Biochemist: The target is a DUF2218 domain-containing protein from Nocardia: MAGVEINDRFVRRTLDNGRVEEVLWQELSEVRIITTADGPFADDVFFVLIGARGNGCVVPHSAADTAFLMRLQQLPGFDHAKVIEAMGTVTDRQFLVWRRRN

The starting nanobody, numbered sequentially along its chain, is: QVQLVESGGGLVQAGGSLRLSCAASGRTSRVLAVGWFRQAPGKEREFVAAISLLGPSTYYADSVKGRFTISRDNAKNTVYLQMNSLKPEDTAVYYCAASRGVTLSDSAEDYDYWGQGTQVTVSS

The two are predicted to dock like this:
């Protein structure tokens, strides 16, 4: 069973095979949303957090608590309109919702 | 649920080039990385190269670095392995594999879906 841990330092997921993926908030470079046609009995919306060194973490919407979502929405340049579009999408798609600028 | 089909293998003289293709079909939205592995007769399967489907990241085994290039065409759901300066020790069955994780891995157990392989034979 995959586990997701979200706190103010990092986002971490343990996959079914025991593999651990982790990204620190400070190293975050990109956020995407993946939608799938898998519902309603499986997760169909996923947040993909990508770090600057190429590491990352996939967070199912069902594991995304209010603090996590608020943290994402506070990222400078976060694309709220694209999130709304993604939440209304029931097909297999990917949406870039944030990229670090510097 | 995800099918991977390799193509482009064949017989080539040492020093030559081949381009392998890995076409993905089915429920591919959760496929986030693709790797190439190879297995020569009597040897264990070994990692060759991997590519992220979301960003620019690539990862190569030391034995192929500088000679092989992994690339992708997302519109075609296809990953390519350009193999240049081929050597007899590159002779193997080449497999593509797909992962639902973001981080590129050189461990076969981190890949969820596998193709059936394509033979590459490099003659001296």
């Amino acid at each position: 069973m995959a586990g997701v841990e979200i706190n103010d330092r990092f986002v971490r997921r343990t996959l079914d095979n025991g593999r651990v993926e982790e990204v620190l908030w400070q190293e975050l470079s990109e956020v995407r949303i993946i939608t799938t046609a898998d519902g309603p009995f499986a997760d169909d919306v996923f947040f993909v957090l990508i770090g600057a060194r190429g590491n990352g973490c996939v967070v199912p919407h069902s594991a995304a608590d209010t603090a996590f979502l608020m943290r994402l929405q506070q990222l400078p340049g976060f694309d709220h309109a694209k999130v709304i579009e993604a939440m209304g999408t029931v097909t297999d798609r990917q949406f870039l919702v944030w990229r670090r600028r510097n | 649920q995800v099918q991977l089909v390799e193509s482009g293998g064949g017989l080539v003289q040492a020093g030559g080039s081949l381009r392998l293709s890995c076409a993905a079909s089915g429920r591919t939205s959760r496929v986030l990385a693709v790797g190439w592995f190879r297995q020569a007769p009597g040897k264990e399967r070994e990692f060759v190269a991997a590519i992220s489907l979301l960003g620019p990241s690539t990862y190569y085994a030391d034995s192929v670095k500088g000679r092989f290039t992994i690339s992708r065409d997302n519109a075609k759901n296809t990953v390519y392995l350009q193999m240049n300066s081929l050597k007899p020790e590159d002779t193997a069955v080449y497999y593509c594999a797909a992962s639902r994780g973001v981080t590129l891995s050189d461990s076969a157990e981190d890949y969820d879906y596998w193709g059936q392989g394509t033979q590459v034979t490099v003659s001296s």

Structural biologist: Every structure and every verdict on binding here is computed, not measured.

Biochemist: The first round pairs V102S with D110E in the binder's CDR3. What do those residues touch?

Structural biologist: Val102 rests on the target's Gly56 and makes a backbone hydrogen bond to its Glu21, while Asp110 forms a salt bridge with target Arg19. The pair is predicted to be harmful and is dropped. No reliable pose emerges, so neither edit can be singled out.

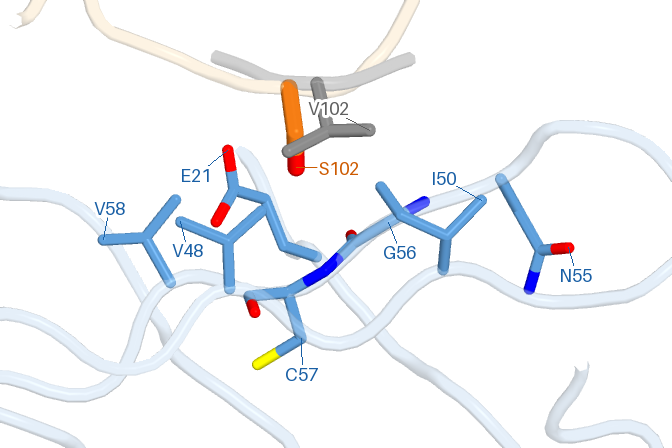
V102S near target Glu21, Ile50 and Gly56, with the old side chain gray, the new one orange and target residues blue. Here and below, any dashes link polar atoms that lie close in one sampled model; the text follows the consensus of the predictions, so the two can differ.

Biochemist: What about V102A alone, at that same contact with target Gly56?

Structural biologist: It is predicted to be harmless, but no gain, so valine stays. Alanine keeps the bond to Glu21 and packs against target Gly56 and Cys57. Some backbone bonds elsewhere go, but a smaller nonpolar group apparently suffices.

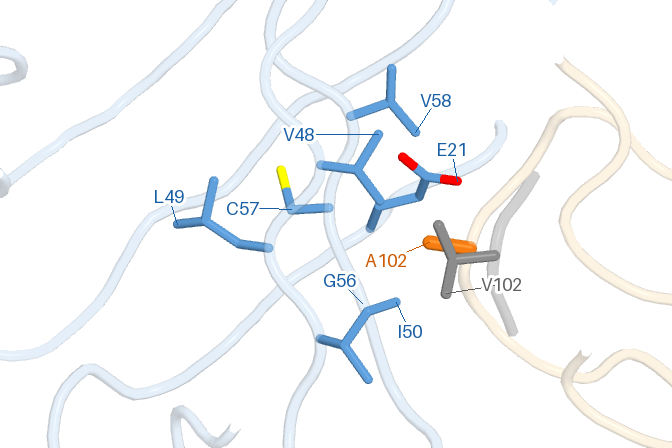
V102A beside target Glu21, Gly56 and Cys57.

Biochemist: And S57N, in CDR2?

Structural biologist: The binder's Ser57 only grazes target Gly54. This edit too is predicted to be harmless, and is not kept. Asparagine sits more fully against Gly54, probably too peripheral a contact to add much.

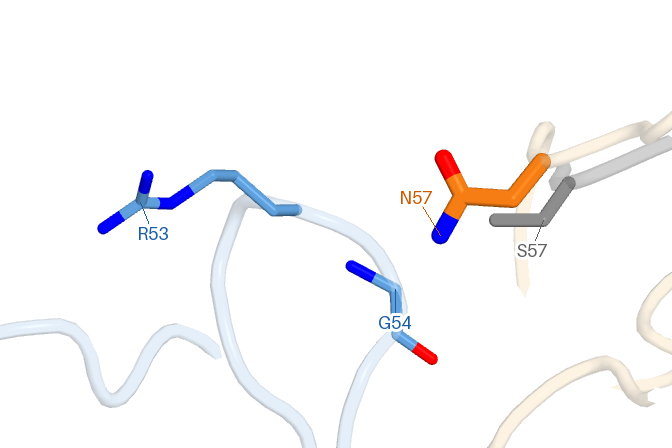
S57N beside target Arg53 and Gly54.

Biochemist: What does T103G do in CDR3?

Structural biologist: Thr103 makes backbone hydrogen bonds with target Arg19 and Glu21, and also bonds to the backbone of target Gly56. Removing its side chain is predicted to be harmless, without improving anything. Glycine retains only the Arg19 bond, suggesting the others contribute little. Threonine stays.

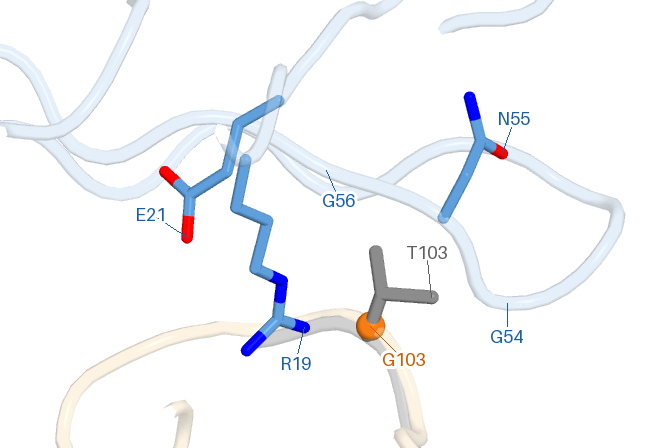
T103G near target Arg19, Glu21 and Gly56.

Biochemist: Next is L32I, in CDR1.

Structural biologist: The binder's Leu32 lightly brushes target Ile34, Val58 and Gln94. The swap is predicted to be harmful and is discarded. The complex has no dependable pose. Such faint contacts don't explain that, though branching next to the backbone might disturb the loop.

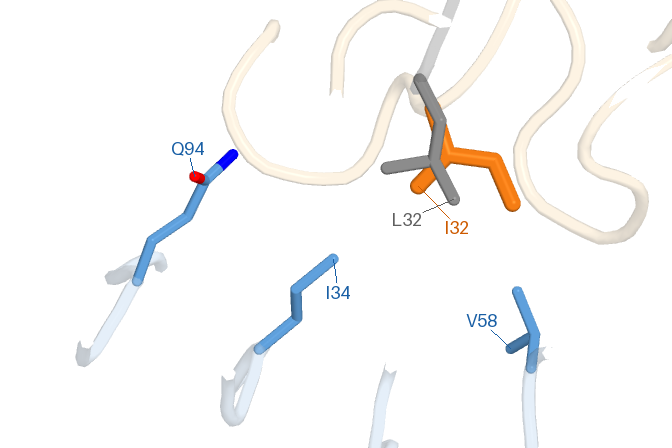
L32I near target Ile34, Val58 and Gln94.

Biochemist: How about V34M, just along the chain?

Structural biologist: The binder's Val34 has no lasting contact with the target. Methionine is predicted to be harmless and is not adopted. It doesn't engage the target either, which probably explains the indifference.

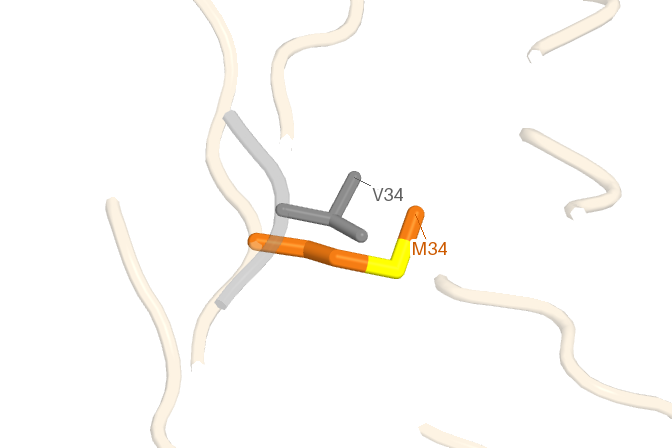
V34M, with no target residue close enough to draw.

Biochemist: Then R27K together with E109M?

Structural biologist: Arg27 in CDR1 forms salt bridges with target Asp38 and Asp92, and Glu109 in CDR3 has a backbone bond to target Asn17. Together the edits are predicted to be harmless, with no advantage to carry forward. Lysine holds only Asp38, and methionine just skims Asn17. Keeping a positive charge by the acidic loops may be enough.

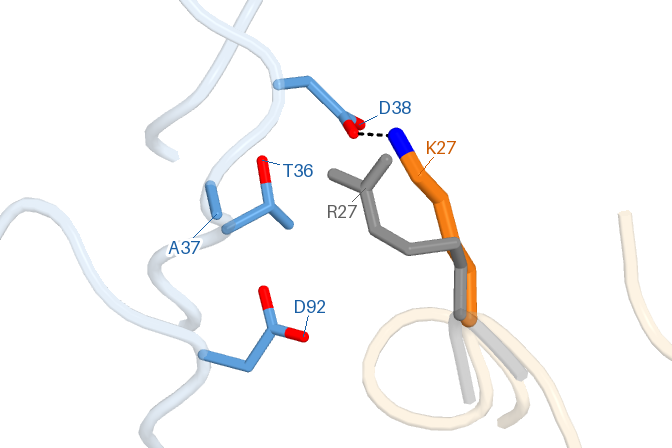
R27K near target Asp38 and Asp92.

Biochemist: What happens with L54R plus V102T?

Structural biologist: Leu54 in CDR2 lies against target Arg32, Val48 and Ile50, with a backbone bond to Arg32, and Val102 sits on target Gly56. This combination is predicted to be very harmful, so the starting design stands. No trustworthy pose results. Arginine might clash in charge with Arg32 and suit the greasy patch poorly, but threonine could share the blame.

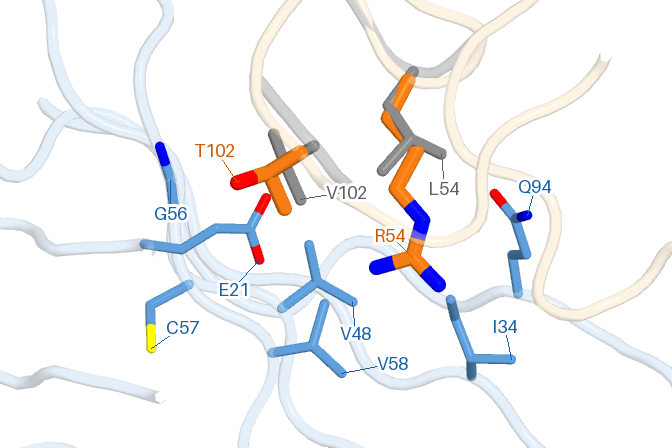
V102T and L54R laid onto the earlier design's pose, with target Glu21, Val48 and Gly56 among the residues drawn.

Biochemist: And S29V with T103E?

Structural biologist: Ser29 in CDR1 touches target Asp92, and Thr103 has its bonds to target Arg19, Glu21 and Gly56. The pair is predicted to be very helpful and becomes the best design so far. Val29 packs against target Ile34, Asp92 and Arg93. Glu103 gives up threonine's bonds to lie on target Asn55, and Val102 loses its bond to Glu21. Added nonpolar packing and an acid near Arg19 are both plausible reasons, but I can't divide the credit.

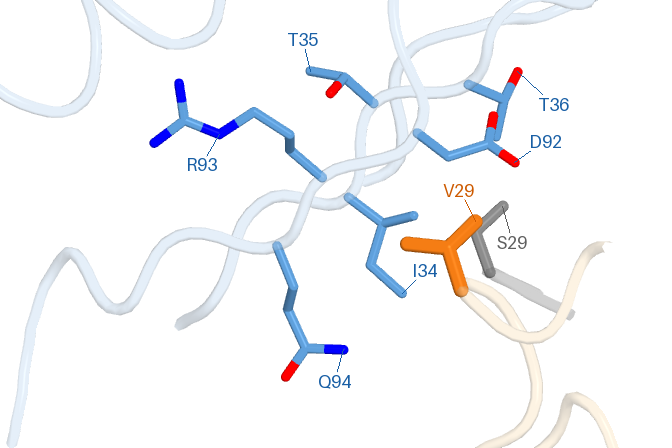
S29V among target Ile34, Asp92 and Arg93.

Biochemist: From there, what about V29L with E103T?

Structural biologist: These replace the valine on target Ile34, Asp92 and Arg93 and the glutamate on target Asn55. The result is predicted to be very harmful, and both edits are dropped. Leucine reaches the same residues and threonine regains its old bonds, but the binder's Arg27 stops packing on Asp92 and its Asp110 loses a hydrogen bond to target Asn17. Leucine may be too bulky, the acid may be missed, or both.

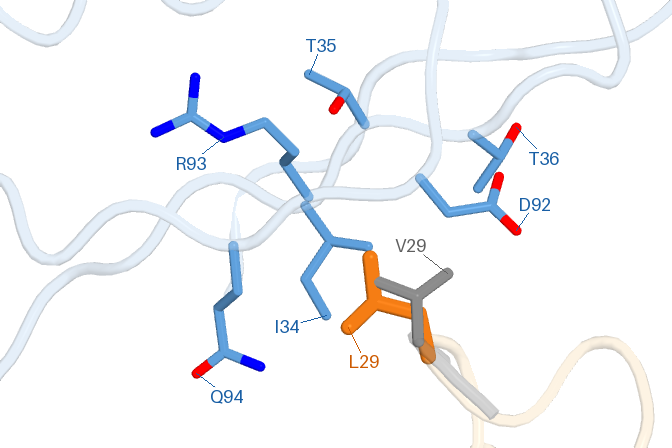
V29L among target Ile34, Asp92 and Arg93.

Biochemist: What does V102L do?

Structural biologist: In the best design so far, Val102 packs against target Ile50 and Gly56. Leucine is predicted to be very harmful, so valine remains. It touches target Val48, Gly56, Cys57 and Val58, but leaves Ile50, and the binder's Leu32 comes off Val48. Since alanine was tolerated, I infer a tight site where extra bulk displaces neighbours.

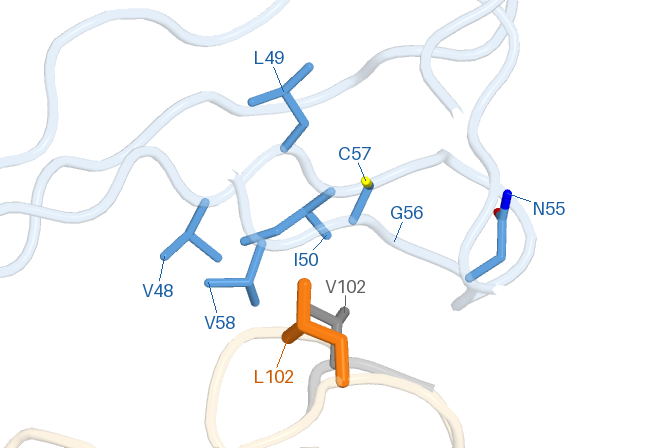
V102L against target Val48, Gly56, Cys57 and Val58.

Biochemist: And R30G, in CDR1?

Structural biologist: Arg30 lies on target Thr36 and Phe46, near the like charge of target Arg13. Losing it is predicted to be harmful, and the edit is rejected. Glycine makes no stable contact, the binder's Arg27 loses target Asp92, and Val29 slips off target Arg93. Arginine's packing, and perhaps its support of the loop, seem to outweigh any repulsion.

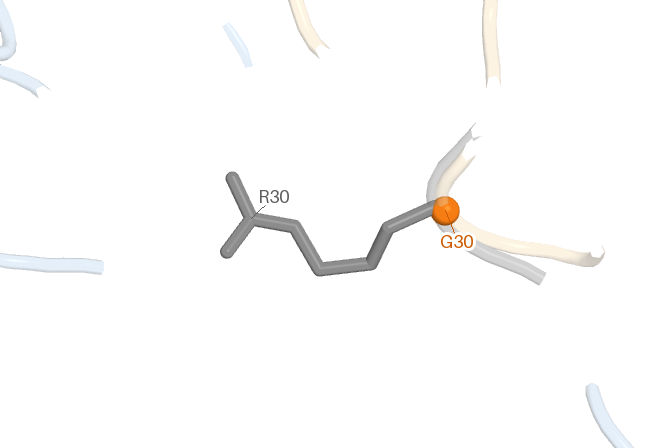
R30G with the old binder laid onto the new pose, and no target residue close enough to draw.

Biochemist: What about R100Q, in CDR3?

Structural biologist: Arg100 makes only glancing contact with target Val58. Glutamine is predicted to be helpful, giving a new best design so far. Its own contact is just as faint, while target Arg19 gains a backbone bond with the binder's Glu103 and loses a bond with its Ser105. Less positive charge near Arg19 may help, though the contacts don't settle it.

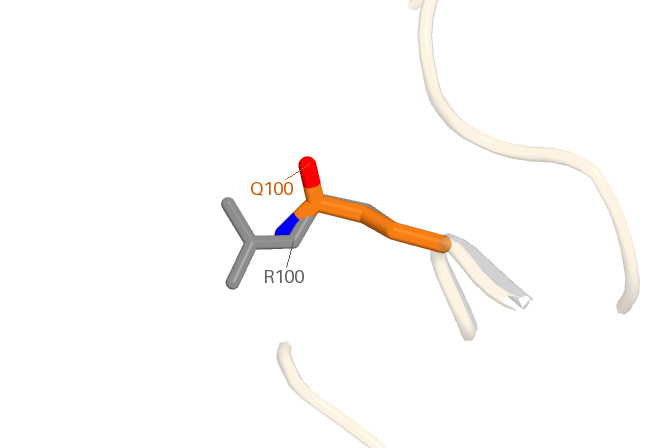
R100Q, with no target residue near enough to show.

Biochemist: Next come G101Y and S105F together.

Structural biologist: In CDR3, Gly101 hardly meets target Glu21, and Ser105 is on the fringe of target Arg19. The pair is predicted to be very harmful and is left behind. The binder adopts a different pose, in which neither ring holds a contact. One or both may be too large for the earlier arrangement.

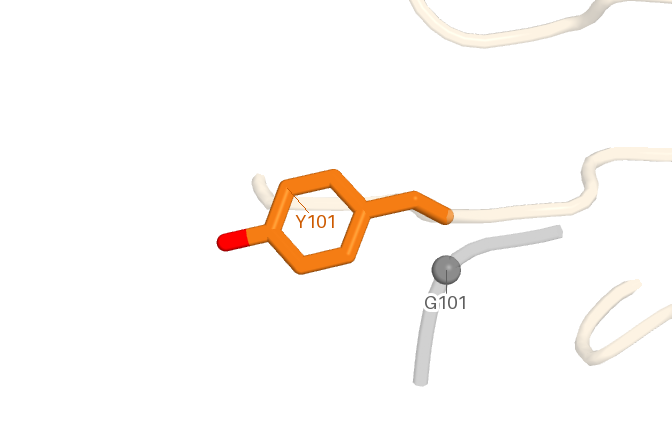
G101Y with the old binder laid onto the new pose, and no target residue within drawing range.

Biochemist: And S57G?

Structural biologist: That removes the CDR2 serine grazing target Gly54. It is predicted to be harmful, so serine stays. Glycine has no steady contact. As asparagine was tolerated, having a side chain may steady the loop, but so slight a contact explains little.

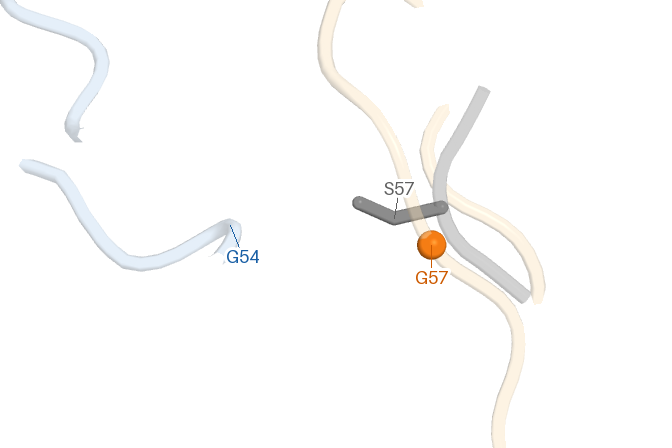
S57G beside target Gly54.

Biochemist: What about G101L alone?

Structural biologist: Gly101 offers only that faint touch on target Glu21. Leucine is predicted to be helpful and joins the best design so far. It packs against target Leu15, Arg19 and Glu21. The binder's Val102 recovers its backbone bond to Glu21, and Glu103 trades its backbone bond with Arg19 for a salt bridge. Leucine probably fills vacant space, meeting Leu15 and the carbon stems of the charged residues.

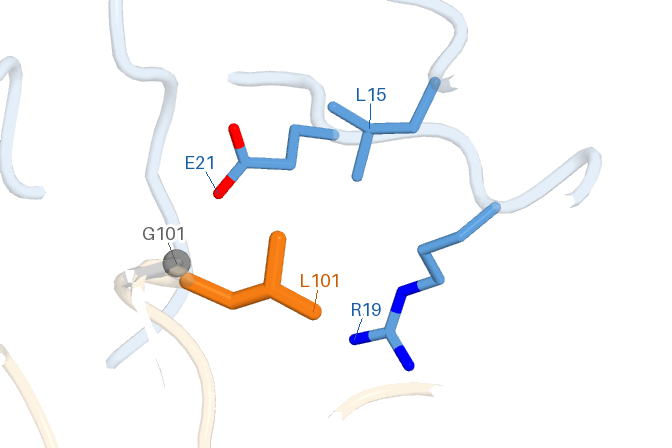
G101L against target Leu15, Arg19 and Glu21.

Biochemist: And D110Q?

Structural biologist: The binder's Asp110 has a hydrogen bond to target Asn17 and a salt bridge with target Arg19. Glutamine is predicted to be harmful, and aspartate is retained. The longer, neutral side chain merely leans on Arg19, so losing those polar interactions is the likely cost.

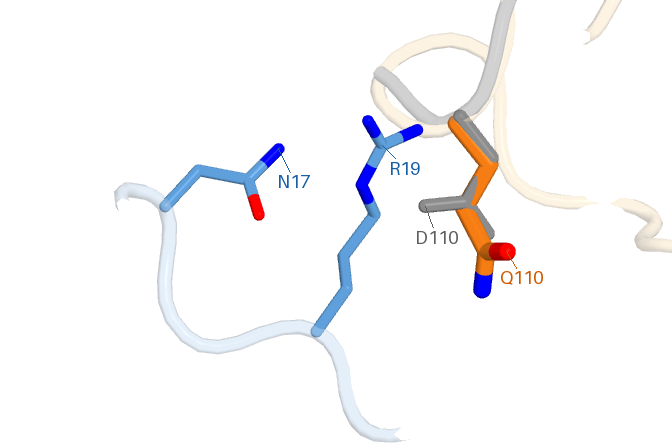
D110Q beside target Asn17 and Arg19.

Biochemist: Which design is best overall?

Structural biologist: The one carrying S29V, R100Q, G101L and T103E. It has a confidently modelled interface and is predicted to bind far better than the start: QVQLVESGGGLVQAGGSLRLSCAASGRTVRVLAVGWFRQAPGKEREFVAAISLLGPSTYYADSVKGRFTISRDNAKNTVYLQMNSLKPEDTAVYYCAASQLVELSDSAEDYDYWGQGTQVTVSS

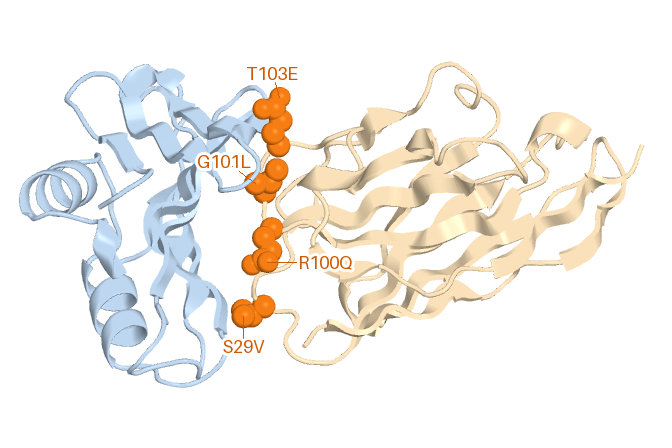
The whole final complex, with the target pale blue, the binder pale orange and the side chains that differ from the start as orange spheres.

Biochemist: So what does this target want from a binder?

Structural biologist: In CDR1, the predictions favor a positive charge at 27 for target Asp38 and Asp92, and arginine at 30 lying on target Thr36 and Phe46. The best design also has a compact valine at 29 against target Ile34, Asp92 and Arg93, and CDR2's Leu54 on target Arg32 and Ile50, although neither position was varied alone.

In CDR3, they favor neutral glutamine over arginine at 100, leucine at 101 reaching target Leu15, and a small nonpolar residue at 102 over target Gly56. Acids flank target Arg19, with better evidence for the binder's Asp110 than for Glu103, which arrived alongside Val29.

The predictions discourage leucine at 102, isoleucine at 32, glycine at 30 or 57, and glutamine at 110. They also disfavor aromatic rings at both 101 and 105, and arginine at 54 combined with threonine at 102. Throughout, they favor side chains that fit the available space over ones that simply touch more of the target.